Designing a minibinder against an archaeal HTH arsR-type domain-containing protein

Target sequence: MTGKFDFDTWQAKLIALEIANEVGRAILKSLSQEPKTATQMSKALGIPLPTILFHLSRLEEAGIVVYRKSLGKRLREVKVYSVSSNDIVFSIGGEKNGQE

Starting binder sequence: SDLREDAEAILRALEDPNFDAEELVDDAIDVYLALMEGPDADKITAAEIGELFQKADELQNAAFNPSSSKEEIKAKIKELAEVLLRVVERIEQ

Predicted structure:
């Protein structure tokens, strides 16, 4: 389920930690506008690339950020990141009557 | 192998006193990104991740600081490239 997280999962914990973090929020807002490489985000946000990669890894592990491979400089494969959903919904539990 | 060759090429380019600092900064960061996003990323140890993080951060901070000397930037390029080379060589074994 894109953008929907069970409250009691470690993925929900990761998302909560990242949205509480200024950098995590900046990355998500940047990717909501358009897909970007890590280098493009680093330049656009003025945040060092290692920091961008750290947060992208956590956001990807949580499932809110995905990537596709593309060709970049020197025809080397590069990841182009995007958000899997523009909405984040935490399900506290008791989801008995699912919606379609 | 491509990453090893690129890291070695960076180190050799630094021996030219007229090296292009902006170009070599971009090259070193490109190799770093390729390693961290590449298929061998899972083989990088936690200690190596920390070392790479530190050296890439230091290089970018030096490159972004207009007061940084060419010699300071050269040192940071060399430091990152040496860690990249060491990590890539270990993974290839």
């Amino acid at each position: 389920m894109t953008g929907k997280f069970d409250f009691d999962t470690w993925q929900a914990k990761l998302i909560a930690l990242e949205i509480a973090n200024e950098v995590g929020r900046a990355i998500l807002k940047s990717l909501s506008q358009e897909p970007k490489t890590a280098t493009q985000m680093s330049k656009a946000l003025g945040i060092p690339l290692p920091t961008i990669l750290f947060h992208l890894s956590r956001l990807e592990e949580a499932g809110i950020v995905v990537y596709r491979k593309s060709l970049g400089k020197r025809l080397r494969e590069v990841k182009v990141y995007s958000v899997s959903s523009n909405d984040i919904v935490f399900s506290i539990g008791g989801e008995k009557n699912g919606q379609e | 192998s491509d990453l090893r060759e690129d890291a070695e090429a960076i180190l050799r380019a630094l021996e030219d006193p007229n090296f292009d600092a902006e170009e070599l900064v971009d090259d070193a960061i490109d190799v770093y990104l390729a390693l961290m996003e590449g298929p061998d990323a899972d083989k990088i140890t936690a200690a190596e991740i920390g070392e790479l993080f530190q050296k890439a951060d230091e290089l970018q901070n030096a490159a972004f600081n207009p007061s940084s000397s060419k010699e300071e930037i050269k040192a940071k390029i060399k430091e990152l490239a040496e860690v990249l080379l060491r990590v890539v060589e270990r993974i290839e074994q």

Every structure and binding outcome described here is a computed prediction, not a measurement.

Do the binder mutations I29F and E37Y hurt or help binding to the target?

Prediction: They hurt. On helix 2 of the starting binder, I29 only grazes target L49, while E37 rests against target K79 and hydrogen-bonds to its backbone and to target Y81. The variant cannot be placed reliably on the target. Losing the glutamate's hydrogen bonds is a plausible cause, though either mutation could be responsible.

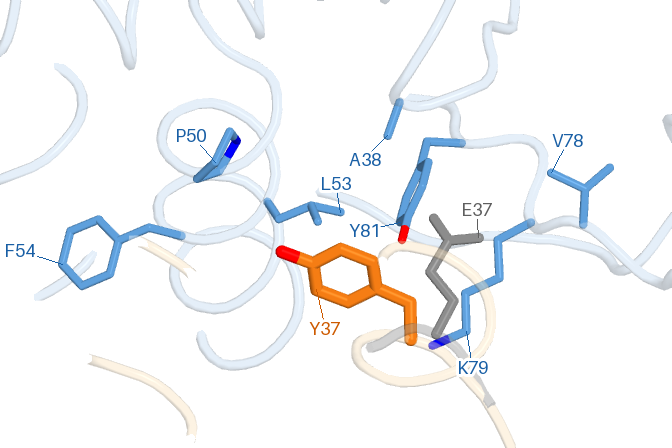
E37Y overlaid on the earlier pose, with the old side chain gray, the new one orange and target residues, including K79 and Y81, blue. The close-ups each come from a single predicted structure, whose polar contacts are dashed; some don't hold up in repeat predictions, and the text doesn't count them.

F53Q with Q60D: keep or toss, binding-wise?

Prediction: Toss; binding worsens. On binder helix 3, F53 lies against target P50 and T51, and Q60 touches target P48 and L49 and hydrogen-bonds to the L49 backbone. No dependable binding arrangement emerges. Glutamine gives up the aromatic surface, and aspartate is shorter than glutamine and lacks its hydrogen-bond donor, so both changes may matter.

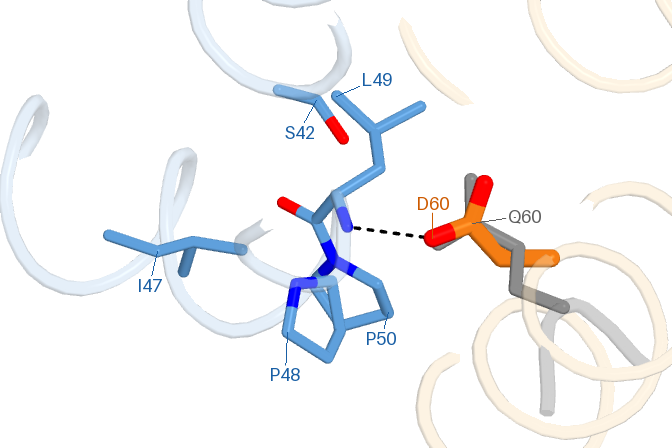
Q60D beside target S42, P48 and L49.

Does L3H with Q60M raise, lower or preserve binding?

Prediction: It lowers it. Binder L3, on helix 1, only brushes target R76. Methionine has roughly the reach of binder Q60 but cannot reproduce its hydrogen bond to the target backbone. That may be the greater loss, although the variant's placement is uncertain and the mutations come together.

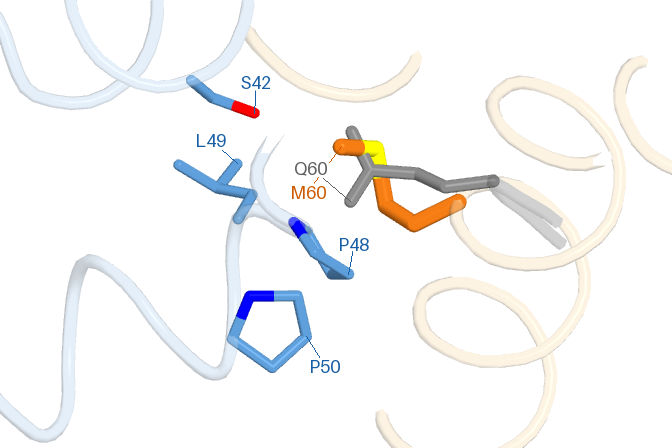
Q60M with target S42, P48, L49 and P50.

Does D6H hurt or help binding?

Prediction: It hurts. D6, on binder helix 1, forms salt bridges with target R74 and R76. With a mostly uncharged histidine there, the binder finds no convincing fit, which suggests that these arginines need a negative partner.

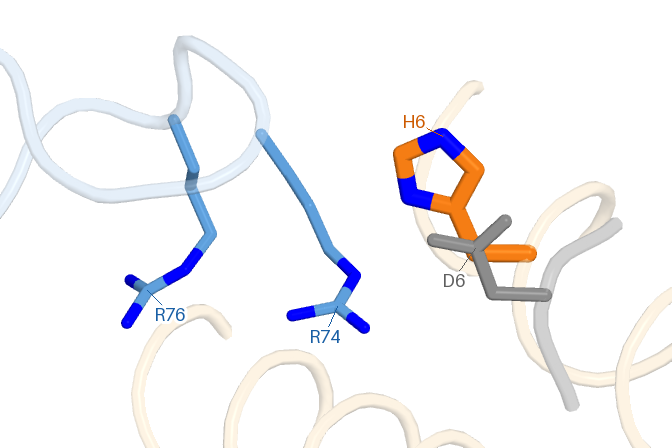
D6H near target R74 and R76.

E5A with D6E: keep or toss?

Prediction: Keep; binding improves, and this variant becomes the current lead. Binder position 5 has no lasting target contact before or after. E6 retains the salt bridges to target R74 and R76, and its longer side chain may reach them more comfortably, though the gain belongs to the pair. Elsewhere, binder D57 now meets target P48, while binder E37 loses its hydrogen bond to the backbone of target K79.

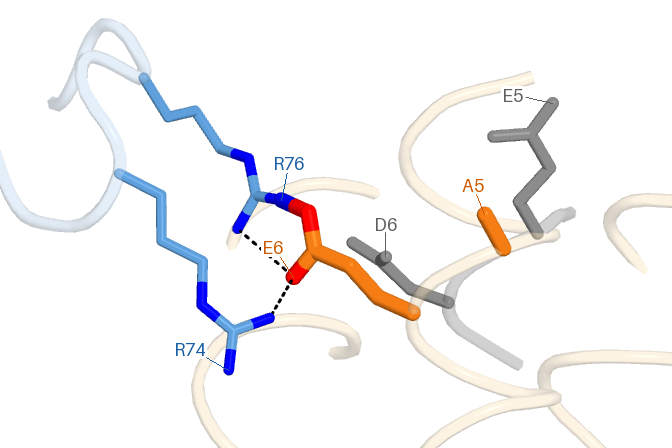
D6E and E5A, shown with target R74 and R76.

Do E37V and A56E raise, lower or preserve binding?

Prediction: They lower it sharply. In the current lead, E37 touches target L53 and K79 and hydrogen-bonds to target Y81, while A56, on helix 3, sits against target P50. The variant has no trustworthy pose. Valine cannot make that hydrogen bond, and glutamate brings bulk and charge to a nonpolar contact; either could explain the drop.

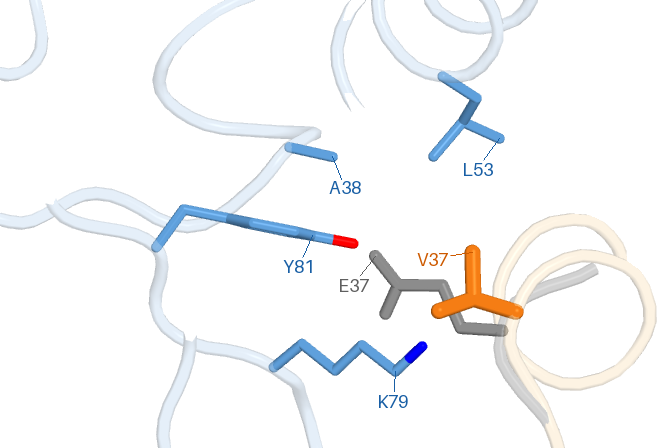
E37V overlaid on the earlier pose, among target A38, L53, K79 and Y81.

Does F53L hurt or help binding?

Prediction: It hurts badly. Binder F53 contacts target P50 and T51, and with leucine the complex is no longer modelled with confidence. Leucine is still hydrophobic, so its branched shape may fit poorly here, but the contacts do not explain so large a loss.

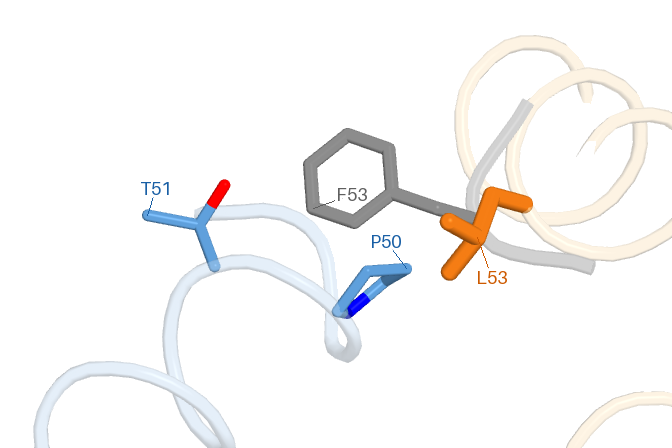
F53L next to target P50 and T51.

L33H with E37I: keep or toss?

Prediction: Toss; binding is much worse. L33, on binder helix 2, nestles against target L49 and L53. Histidine puts a polar ring at that oily patch, while isoleucine cannot replace the hydrogen bond from binder E37 to target Y81. Both are plausible costs, but there is no reliable pose to check them against.

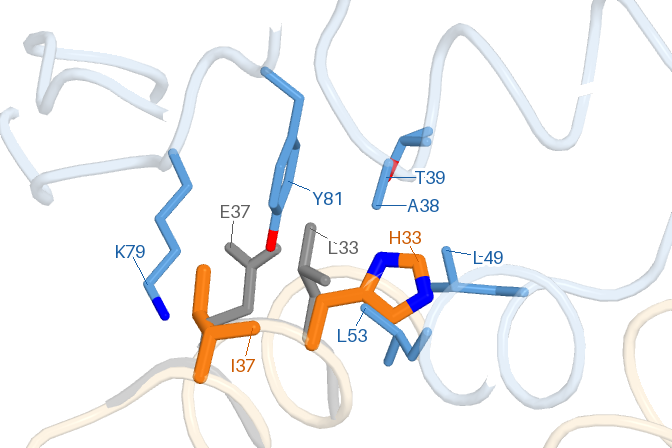
L33H and E37I overlaid on the earlier pose, near target L49, L53, K79 and Y81.

Do A7S and F53A raise, lower or preserve binding?

Prediction: They raise it, and both join the current lead. Position 7, on binder helix 1, makes no consistent target contact as either residue. Binder A53 still touches target P50 but gives up T51. The contacts do not account for the gain, and neither mutation is tested alone. The aromatic ring is evidently dispensable in this pairing, even though leucine is a poor substitute for it.

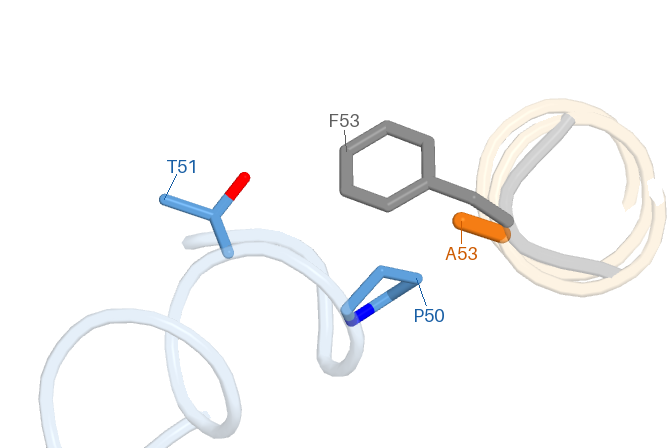
F53A with target P50 and T51.

Does F64W hurt or help binding?

Prediction: It helps greatly, and W64 is carried forward. F64, on binder helix 3, has no stable contact with the target, whereas tryptophan lies against the target loop at G46, I47 and P48. Its larger ring system probably covers surface that phenylalanine cannot reach. Binder D26 also gains a salt bridge with target K43, and binder Q60 regains contact with target P48.

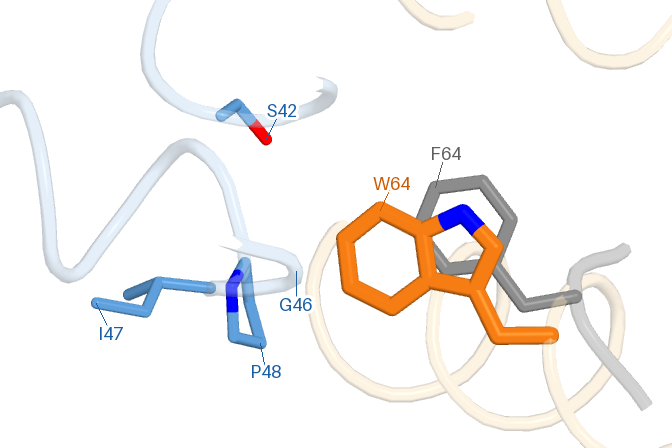
F64W beside target S42, G46, I47 and P48.

N61L: keep or toss?

Prediction: Either; binding is about the same, and the current lead retains N61. This residue on binder helix 3 only skims target P48. Leucine makes fuller contact with the proline, but that extra nonpolar surface appears to add little.

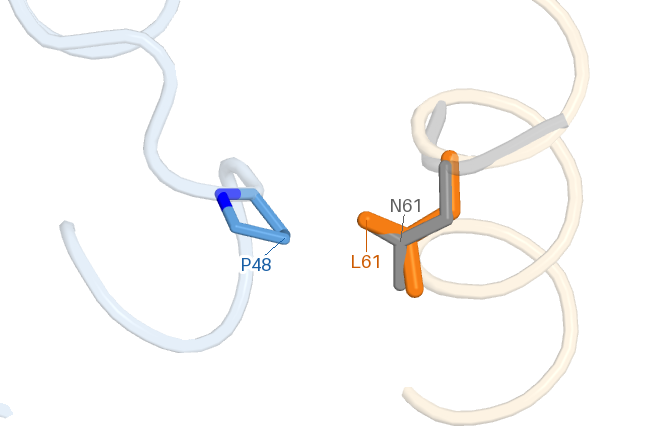
N61L near target P48.

Do Y32V and E37Y raise, lower or preserve binding?

Prediction: They lower it steeply. Y32, on binder helix 2, spans target L49, P50 and L53, a surface that valine is probably too small to cover. Tyrosine at binder position 37 replaces the glutamate that meets target K79 and Y81 with a bulky, neutral ring. The variant's position on the target is unresolved, and so is each mutation's share of the loss.

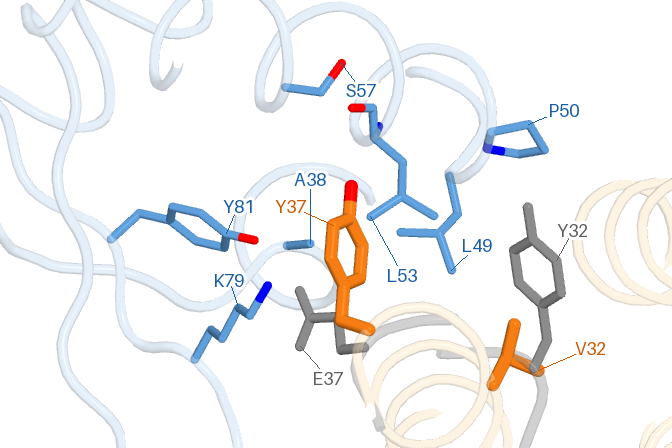
E37Y and Y32V with target L49, P50, L53, K79 and Y81.

Do L3P and Q60Y hurt or help binding?

Prediction: They hurt severely. In the current lead, Q60 hydrogen-bonds to target S42 and the L49 backbone while fitting against P48 and L49. Tyrosine may be too large for that niche. Binder L3 hardly reaches target R76, but proline could disturb the start of helix 1. No credible complex is available to settle the matter.

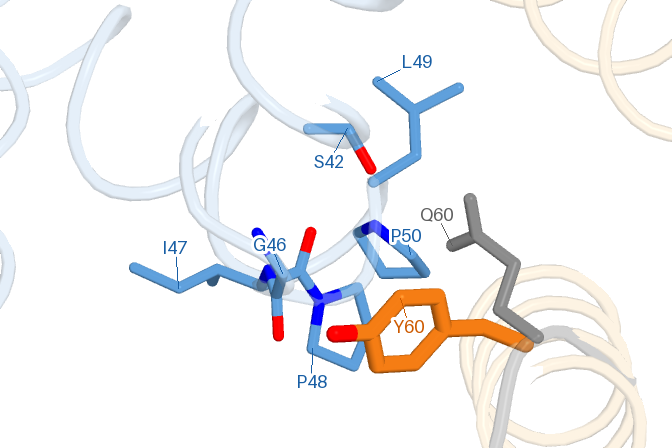
Q60Y overlaid on the earlier pose, near target S42, P48 and L49.

L3G with E37L: keep or toss?

Prediction: Toss; binding falls a long way. Glycine loses the faint contact with target R76. Binder L37 leans on target L53, giving up the glutamate's contact with K79 and hydrogen bond to Y81. Binder D27 gains a salt bridge to target R74, but binder D26 and D30 lose theirs to target K43 and K73, and binder Q60 stops packing against target P48. Nonpolar contact seems a poor trade for the polar links of E37, though glycine may also loosen helix 1.

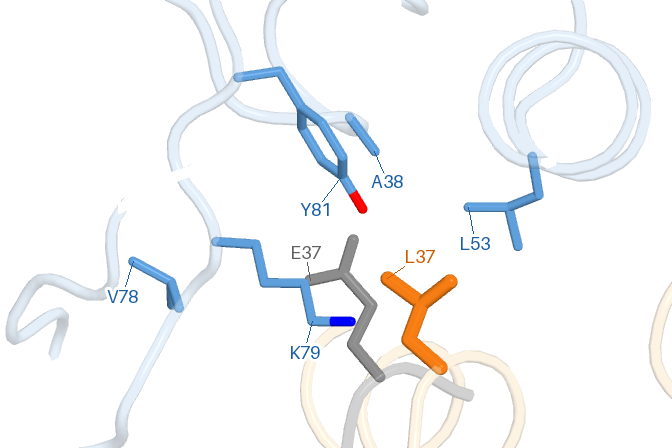
E37L among target A38, L53, V78, K79 and Y81.

Do Y32V and N61I raise, lower or preserve binding?

Prediction: They lower it. Binder V32 keeps target L49 but loses P50 and L53, while binder I61 settles against target P48. The neighbours shift too: binder I29 picks up target L49, binder L33 trades target L53 for T39, binder E37 recovers its bond to the target K79 backbone, and binder Q60 loses its packing against target L49. Since leucine at position 61 makes little difference, the missing tyrosine is the likelier cause, though isoleucine need not behave the same way.

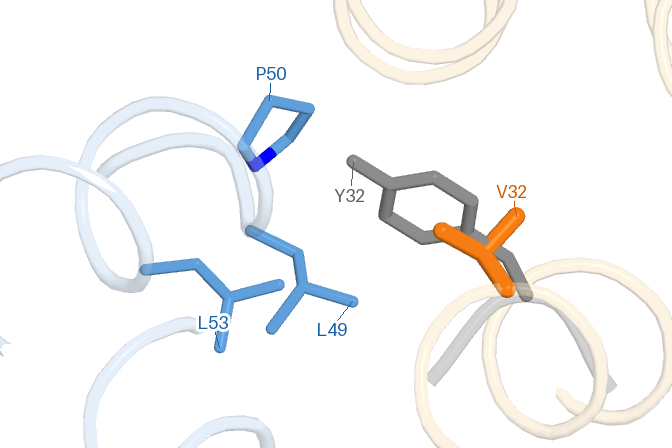
Y32V beside target L49, P50 and L53.

Do L33F and A56V hurt or help binding?

Prediction: They hurt a great deal. Binder L33 touches target A38, L49 and L53; phenylalanine keeps A38 and L49 and adds T39 and V78, but leaves L53. Binder V56 meets target P50, as alanine does. Meanwhile, binder Y32 and M36 lose target L53, and binder E37 loses its hydrogen bond to target Y81. The added bulk may wedge helix 2 away from these partners.

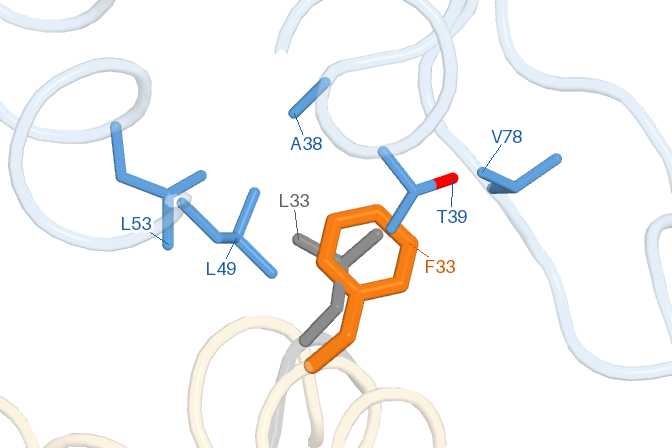
L33F with target A38, T39, L49, L53 and V78.

The best design overall carries E5A, D6E, A7S, F53A and F64W. Its interface is modelled with confidence, and it is predicted to bind far better than the starting binder.

Final binder sequence: SDLRAESEAILRALEDPNFDAEELVDDAIDVYLALMEGPDADKITAAEIGELAQKADELQNAAWNPSSSKEEIKAKIKELAEVLLRVVERIEQ

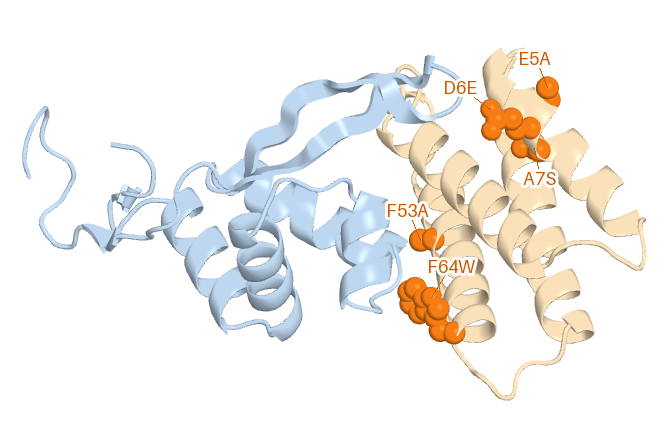
The final complex, with the target pale blue, the binder pale orange and side chains that differ from the start as orange spheres.

What does this target want from a binder?

The predictions favor close nonpolar coverage of the target from G46 to P50 and at L53. On the binder, that means tryptophan at 64, the clearest single gain, together with tyrosine at 32, leucine at 33, methionine at 36 and small alanines at 53 and 56 against target P50.

Around that patch, they favor well-matched polar side chains. Binder Q60 supplies an amide for target S42 and the L49 backbone, and binder E37 serves target K79 and Y81. An acid at binder position 6, glutamate in the best design, pairs with target R74 and R76, while binder D26 and D30 pair with target K43 and K73.

The predictions argue against removing the charge at binder position 6 or putting leucine at 53, and show no benefit from leucine at 61. They also disfavor replacing E37 or Q60, shrinking Y32, putting a ring at 33 and enlarging A56, though these warnings all come from paired mutations.